The target is a bacterial adhesin, possibly a single domain of it.

Target sequence: MRRIHLLHGCIALALLAILAPDPARAAEPRMATVAVDIVRASKTPGRTDPRLEKFRLQLADFSFRKYKLLDSTLVTVEEKKTVSVPLEKGRKLRGKSLDITFVKLEPDGRARLKLVIPEVVDTTVSLALDGVVILGGPAIPSGKNGVLFLPVTLVAVK

Starting binder sequence: KILPGVFVYQALNIKGVLIMLKITYDNKMYVEVPESKLERRKKLLEEEGMDVKVKPSKKSKKSKDGEKWYLLEPKYKQ

Structure prediction before any mutation:
Amino acid sequence: MRRIHLLHGCIALALLAILAPDPARAAEPRMATVAVDIVRASKTPGRTDPRLEKFRLQLADFSFRKYKLLDSTLVTVEEKKTVSVPLEKGRKLRGKSLDITFVKLEPDGRARLKLVIPEVVDTTVSLALDGVVILGGPAIPSGKNGVLFLPVTLVAVK
Amino acid sequence: KILPGVFVYQALNIKGVLIMLKITYDNKMYVEVPESKLERRKKLLEEEGMDVKVKPSKKSKKSKDGEKWYLLEPKYKQ
Repeated sequence: MRRIHLLHGCIALALLAILAPDPARAAEPRMATVAVDIVRASKTPGRTDPRLEKFRLQLADFSFRKYKLLDSTLVTVEEKKTVSVPLEKGRKLRGKSLDITFVKLEPDGRARLKLVIPEVVDTTVSLALDGVVILGGPAIPSGKNGVLFLPVTLVAVK
Repeated sequence: KILPGVFVYQALNIKGVLIMLKITYDNKMYVEVPESKLERRKKLLEEEGMDVKVKPSKKSKKSKDGEKWYLLEPKYKQ
């Protein structure tokens, strides 16, 4: 038996894909790669961790004198899904997580991220590639003289 | 929702100019600028695809040289 019926079916499917939106191609999940850093900011003078040079300008906007990188985590989050990043190195945040939801990819290419630390913060931001949002403040202490900063960086979108 | 004593800042680097937008509990963004920087900051945010509302800032009453301050409320266009 010739496969003429299978060939005609394949041609019809290809023509439909050309003439109509192809939901299979549009349905592939987008992936956002997000870096989460845990940083101790201190008013005590000292050397800032060289691994934090990438944040030099942003950190200069604050009045702290020393910054130490406590942890750095890289996660990949599927669109419409949530990933939890444990904050165990964050002292007061021990036992808590940062929950990152990749809400959607904006038409202009920014990733809309919902960021939740239970009982602390619940916010939604839209980050461009290499864009940064910084969570922190005195209500999140680290030791007697420090506070925590949580830079969240959009590293990649696929 | 943002617990009191917690800050959230979105850092934008636009043509080498760093703009630190504070995020409020209702997910709005703002930055306070002196009048001397208002036009440039507003233009940079608009070039990034934002609509910018401008309001007077209460910081004007605390200004040491009497310079007026403004609150810029950018929002991404959609």

All structures and binding effects described here are computed, and none comes from an experiment.

The first trial is Ala11Gly, in the binder's first strand, where the alanine makes a backbone hydrogen bond with target Val132. Predicted binding is much weaker, so the starting design stays as the baseline. Glycine keeps the hydrogen bond, and the contacts do not explain the loss. Its greater flexibility may make the strand harder to hold in place.

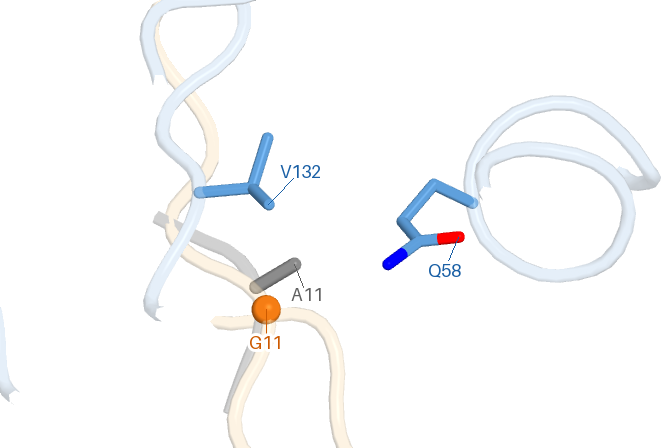
Ala11Gly near target Gln58 and Val132, with the old side chain in gray, the new in orange and target residues in blue. The close-ups each come from a single predicted structure, whose polar contacts are dashed; the text counts only contacts that most of the models share.

Next comes Phe7Tyr + Gln78Val. Phe7, also in the first strand, lies against target Phe62, Leu135, Gly136, Gly137 and Phe149 and pairs its backbone with Gly136, while Gln78 has no lasting contact. The predicted effect is negative, and neither change is kept. Tyrosine retains the backbone bond but packs only against Gly137 and Pro138, and Val78 finds no partner. The hydroxyl may suit the hydrophobic site poorly, although the changes are not tested separately.

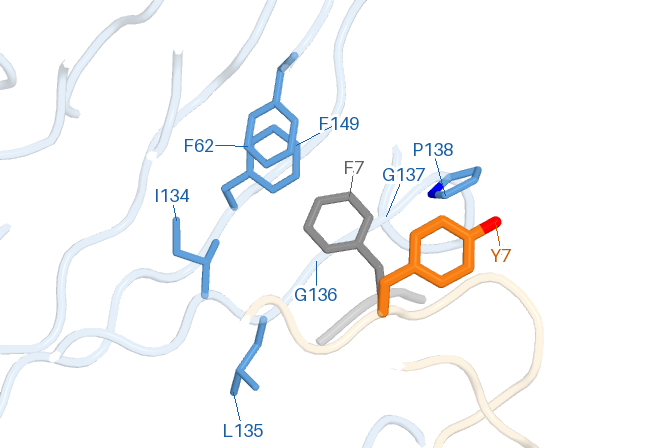
Phe7Tyr with target Phe62, Leu135, Gly137, Pro138 and Phe149.

Ala11Ser + Asn13Leu alters two residues of the same strand. Ala11 offers only its backbone bond to target Val132, and Asn13 has no regular partner. This design is predicted to bind more tightly and becomes the baseline. Ser11 keeps the backbone bond, adds a hydrogen bond to target Gln58 and packs against Gln58 and Val132, while Leu13 grazes target Leu57. A small hydroxyl-bearing side chain plausibly fits well here, but the gain belongs to the pair.

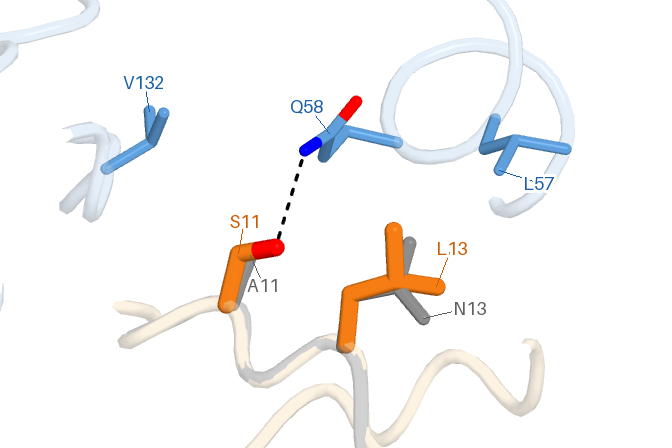
Ala11Ser + Asn13Leu beside target Leu57, Gln58 and Val132.

In Tyr9Met + Ser11Val, the tyrosine being replaced rests on target Phe62 and pairs its backbone with Ile134, and the serine bonds to Gln58 and Val132. Predicted affinity decreases sharply, and the baseline stands. Met9 preserves the tyrosine's contacts. Val11 adds packing with target Ile134 but cannot hydrogen-bond to Gln58, and binder Phe7 loses touch with Leu135. Crowding at position 11 or the missing ring at 9 could be responsible.

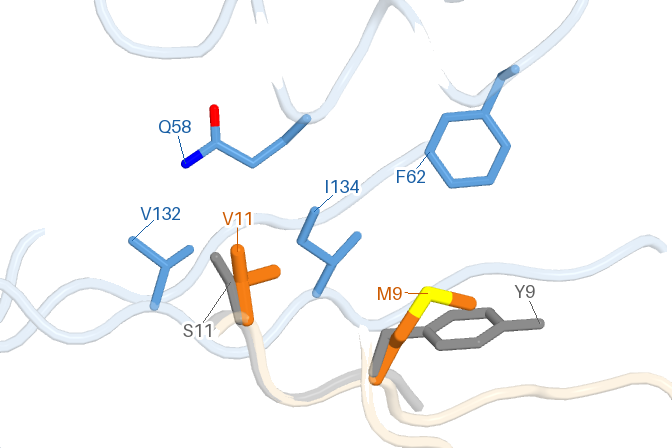
Tyr9Met + Ser11Val with target Gln58, Phe62, Val132 and Ile134.

Leu3Gln changes a residue in the binder's N-terminal loop that packs against target Val120 and hydrogen-bonds to its backbone. Predicted binding is essentially unchanged, so Leu3 stays. Glutamine makes the same contacts, suggesting that the backbone matters more here than a hydrophobic side chain.

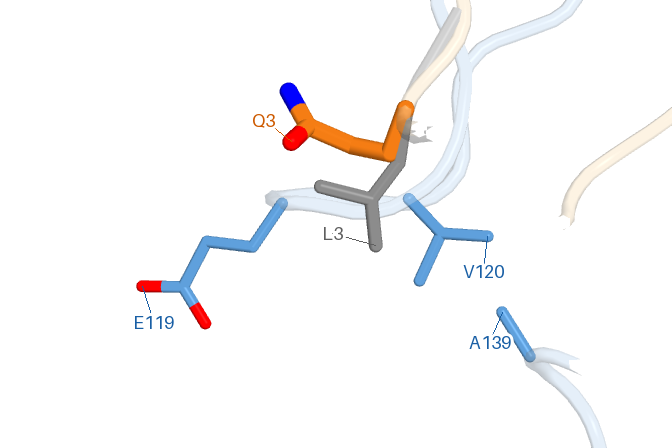
Leu3Gln near target Glu119, Val120 and Ala139.

Asn27Asp, in the binder's third strand, replaces an amide that hydrogen-bonds to target Thr123. The predicted effect is neutral, and the change is not adopted. Aspartate keeps that bond and adds one to the backbone of target Thr124. The cost of stripping water from a charged group may cancel the benefit.

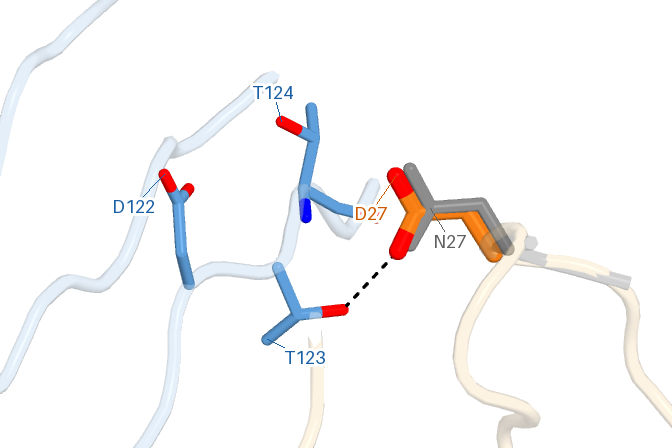
Asn27Asp beside target Asp122, Thr123 and Thr124.

Lys1Met acts at the binder's N-terminus, where lysine makes a backbone hydrogen bond with target Asp122. Predicted affinity holds level, and the baseline keeps Lys1. Methionine retains the bond and lies along target Glu119, Val120 and Val121. Such packing may be worth little at a mobile chain end.

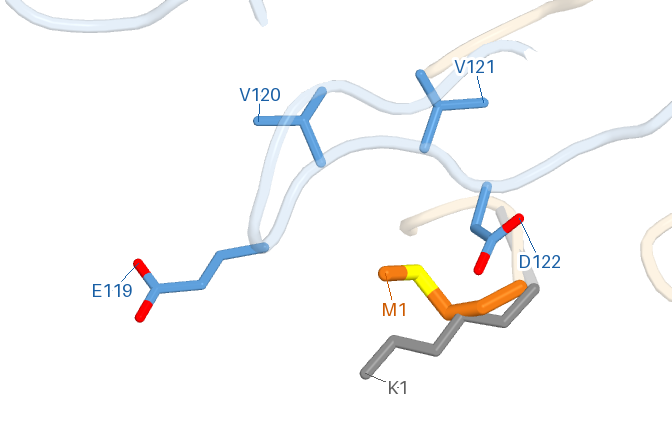
Lys1Met along target Glu119 through Asp122.

Phe7Tyr + Ile23Trp combines the ring that sits against target Phe62, Leu135 and Phe149 with a second-strand residue that only brushes Thr123 and Val125. The pair is predicted to destabilize the complex greatly and is dropped. Trp23 packs against Val125, while Tyr7 keeps its backbone bond but trades its packing for Pro138 alone. That lost packing probably contributes, and the bulky tryptophan may add a cost of its own.

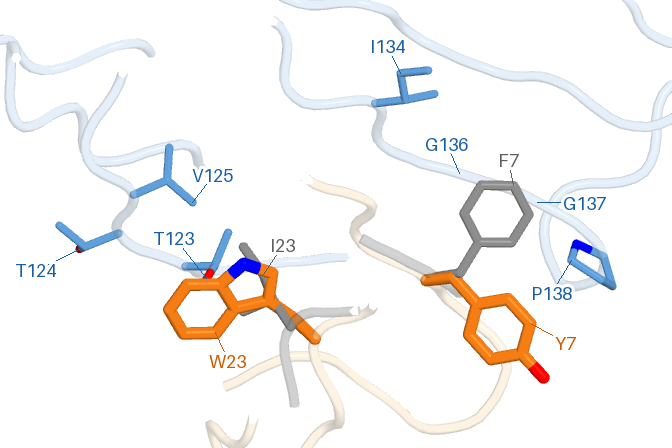
Phe7Tyr + Ile23Trp with target Thr123, Val125, Gly136 and Pro138.

Pro4Arg + Phe7Tyr changes a loop proline in faint contact with target Ala139, together with the phenylalanine against Phe62, Leu135 and Phe149. The design is predicted to bind far more weakly, leaving the baseline in place. Arg4 makes no more of Ala139 than proline does, and Tyr7 again packs only against Pro138. The recurring shift suggests that tyrosine fits poorly, though losing proline could also loosen the loop.

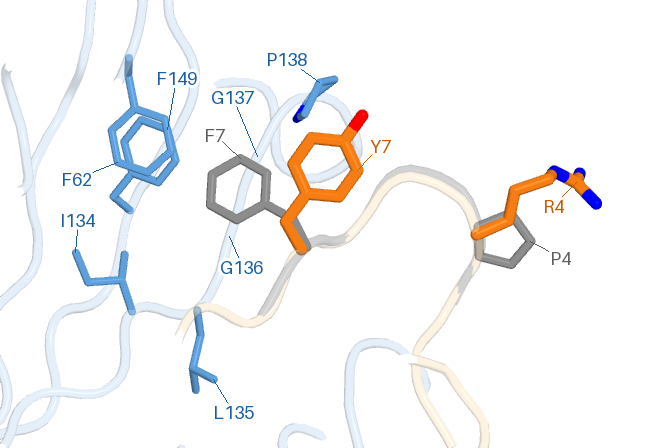
Pro4Arg + Phe7Tyr with target Phe62, Leu135, Pro138 and Phe149.

In Pro4Lys + Val8Ile, the proline skims target Ala139, and the first-strand valine packs against Thr123 and Leu135. Predicted binding is weaker, and both changes are discarded. The new residues have the same partners as the old, but binder Phe7 loses its contact with Leu135. The larger isoleucine may nudge the strand, or the loop may need proline's stiffness.

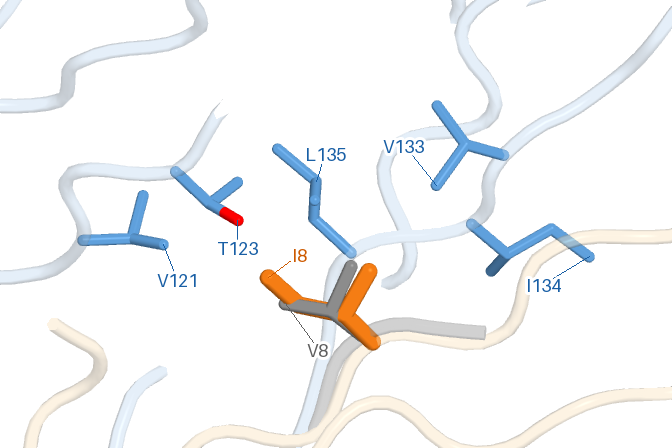
Val8Ile among target Val121, Thr123, Val133, Ile134 and Leu135.

Ser11Asp replaces the serine that packs against and hydrogen-bonds to target Gln58 and Val132. The predicted effect is strongly negative, so serine remains. The binder can no longer be placed reliably, which leaves the new contacts unknown. A larger, charged group may be hard to bury in a space that accommodates alanine and serine.

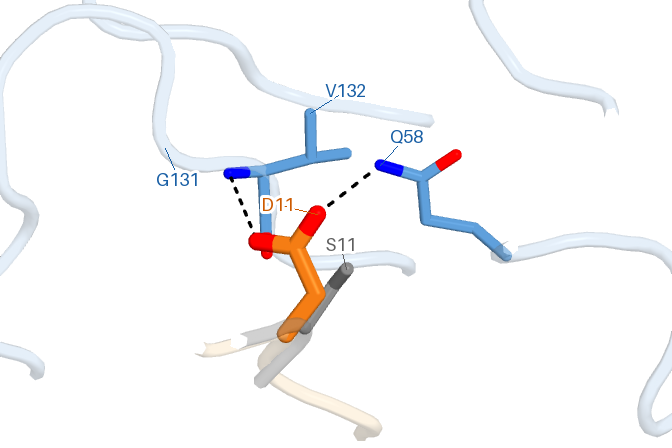
Ser11Asp near target Gln58, Gly131 and Val132.

Phe7Ile + Asn27Asp exchanges the ring lying against target Phe62, Leu135 and Phe149 and the amide bonded to Thr123. Predicted affinity decreases, and the pair is set aside. Ile7 keeps only the backbone bond to Gly136, and Asp27 has no persistent contact this time. Since Asn27Asp alone is neutral, Phe7Ile is the likely cause: a shorter, branched side chain apparently cannot replace the ring, despite being hydrophobic.

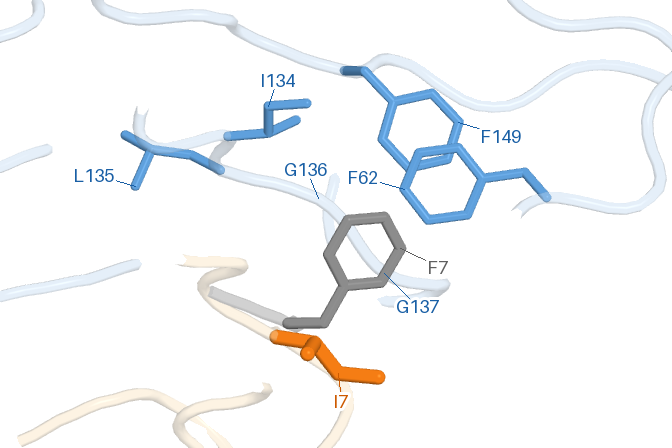
Phe7Ile with target Phe62, Leu135, Gly136, Gly137 and Phe149.

Tyr25Asp changes a binder loop residue with no sustained target contact. It is predicted to stabilize the complex and joins Ser11 and Leu13 in the baseline. Aspartate makes no lasting contact either, so the interface offers no explanation. It may favor the loop's shape or ease repulsion between two positively charged proteins.

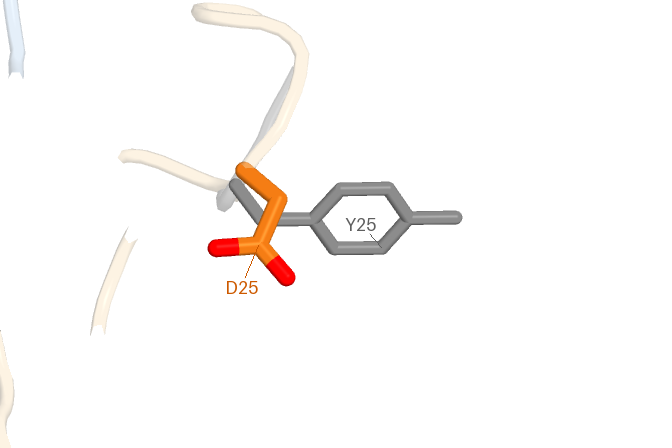
Tyr25Asp, with no target residue close enough to be drawn.

Gly5Leu puts a side chain on a loop residue whose backbone hydrogen-bonds to target Ala139. Predicted binding is far weaker, and Gly5 is retained. No dependable bound arrangement emerges. Leucine may clash with the target's loop or disfavor a backbone shape that glycine adopts easily.

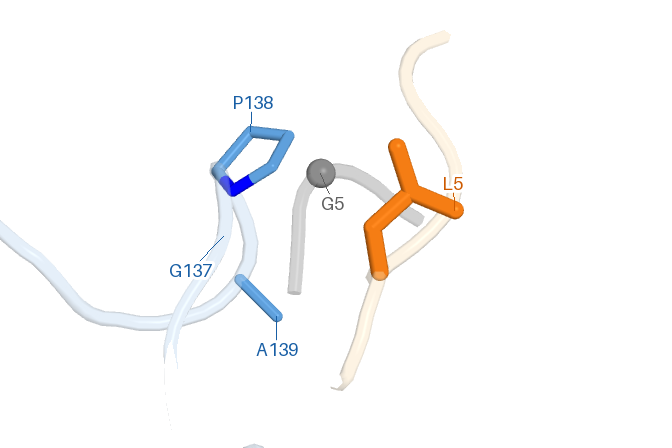
Gly5Leu beside target Gly137, Pro138 and Ala139.

Leu13Met replaces the first-strand leucine that grazes target Leu57. Predicted affinity stays about the same, as does the baseline. Methionine touches Leu57 just as lightly, which suggests that this peripheral position accepts either hydrophobic shape.

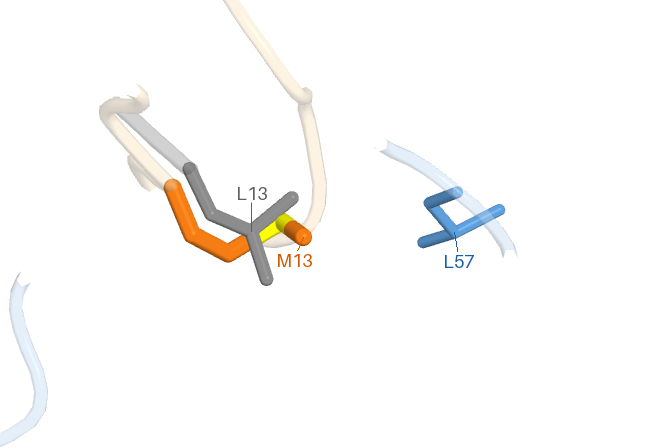
Leu13Met near target Leu57.

Lys1Arg + Tyr76His involves the N-terminal residue that pairs with the backbone of target Asp122 and a fifth-strand ring resting on target Arg110. The predicted effect is negligible, and neither change is carried forward. Both contacts survive, probably because the first needs no particular side chain and histidine still supplies a flat ring for the second.

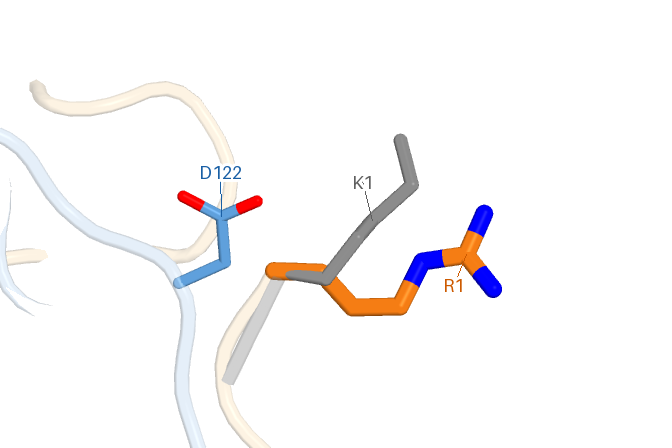
Lys1Arg beside target Asp122.

Asn27Asp is tried on the baseline containing Asp25, again replacing the amide bonded to target Thr123. Predicted binding shows no clear change, so Asn27 stays. Aspartate once more bonds to Thr123 and the backbone of Thr124, reinforcing the inference that this extra bond brings little net gain.

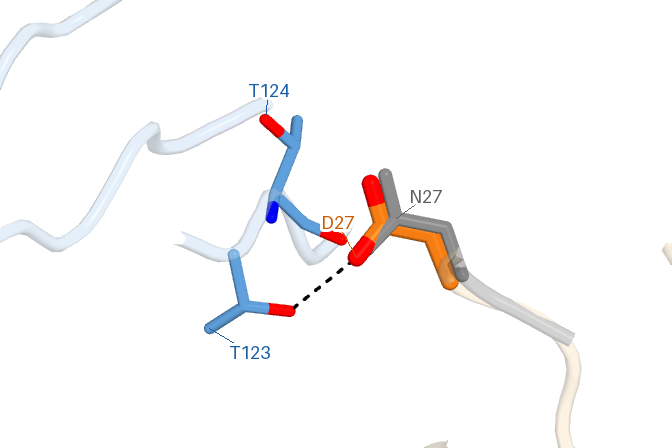
Asn27Asp with target Thr123 and Thr124.

The best design overall carries Ala11Ser + Asn13Leu + Tyr25Asp. It is predicted to bind much more tightly than the starting design, and its interface is modelled with confidence.

Final binder sequence: KILPGVFVYQSLLIKGVLIMLKITDDNKMYVEVPESKLERRKKLLEEEGMDVKVKPSKKSKKSKDGEKWYLLEPKYKQ

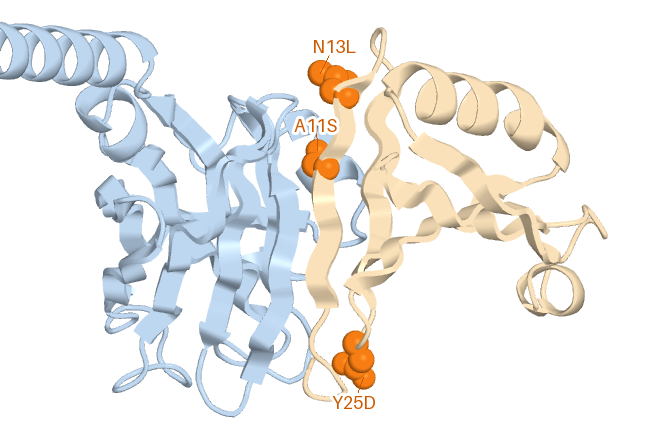
The final complex, with the target in pale blue, the binder in pale orange and side chains that differ from the start as orange spheres.

The predictions favor a binder that pairs its backbone with the target's, through positions 7, 9 and 11 against target Gly136, Ile134 and Val132, and positions 1, 3 and 5 against Asp122, Val120 and Ala139. They favor glycine at 5, phenylalanine at 7 for the hydrophobic site around target Phe62, Leu135 and Phe149, and a small side chain at 11, with serine able to reach Gln58. Leucine or methionine serves at 13, and aspartate is preferred to tyrosine at 25, off the interface. Positions 1, 3, 27 and 76 tolerate the alternatives tried.

The predictions argue against leucine at 5, tyrosine or isoleucine at 7, and glycine or aspartate at 11. Replacements of binder Pro4, Val8, Tyr9 and Ile23, and valine at 11, appear only in unfavorable pairs, so they warrant caution although their separate effects are unknown. Binder Gln10, against target Ser126 and Leu127, and binder Leu18 and Met20, against the target helix bearing Gln58, complete the main interface and remain untested.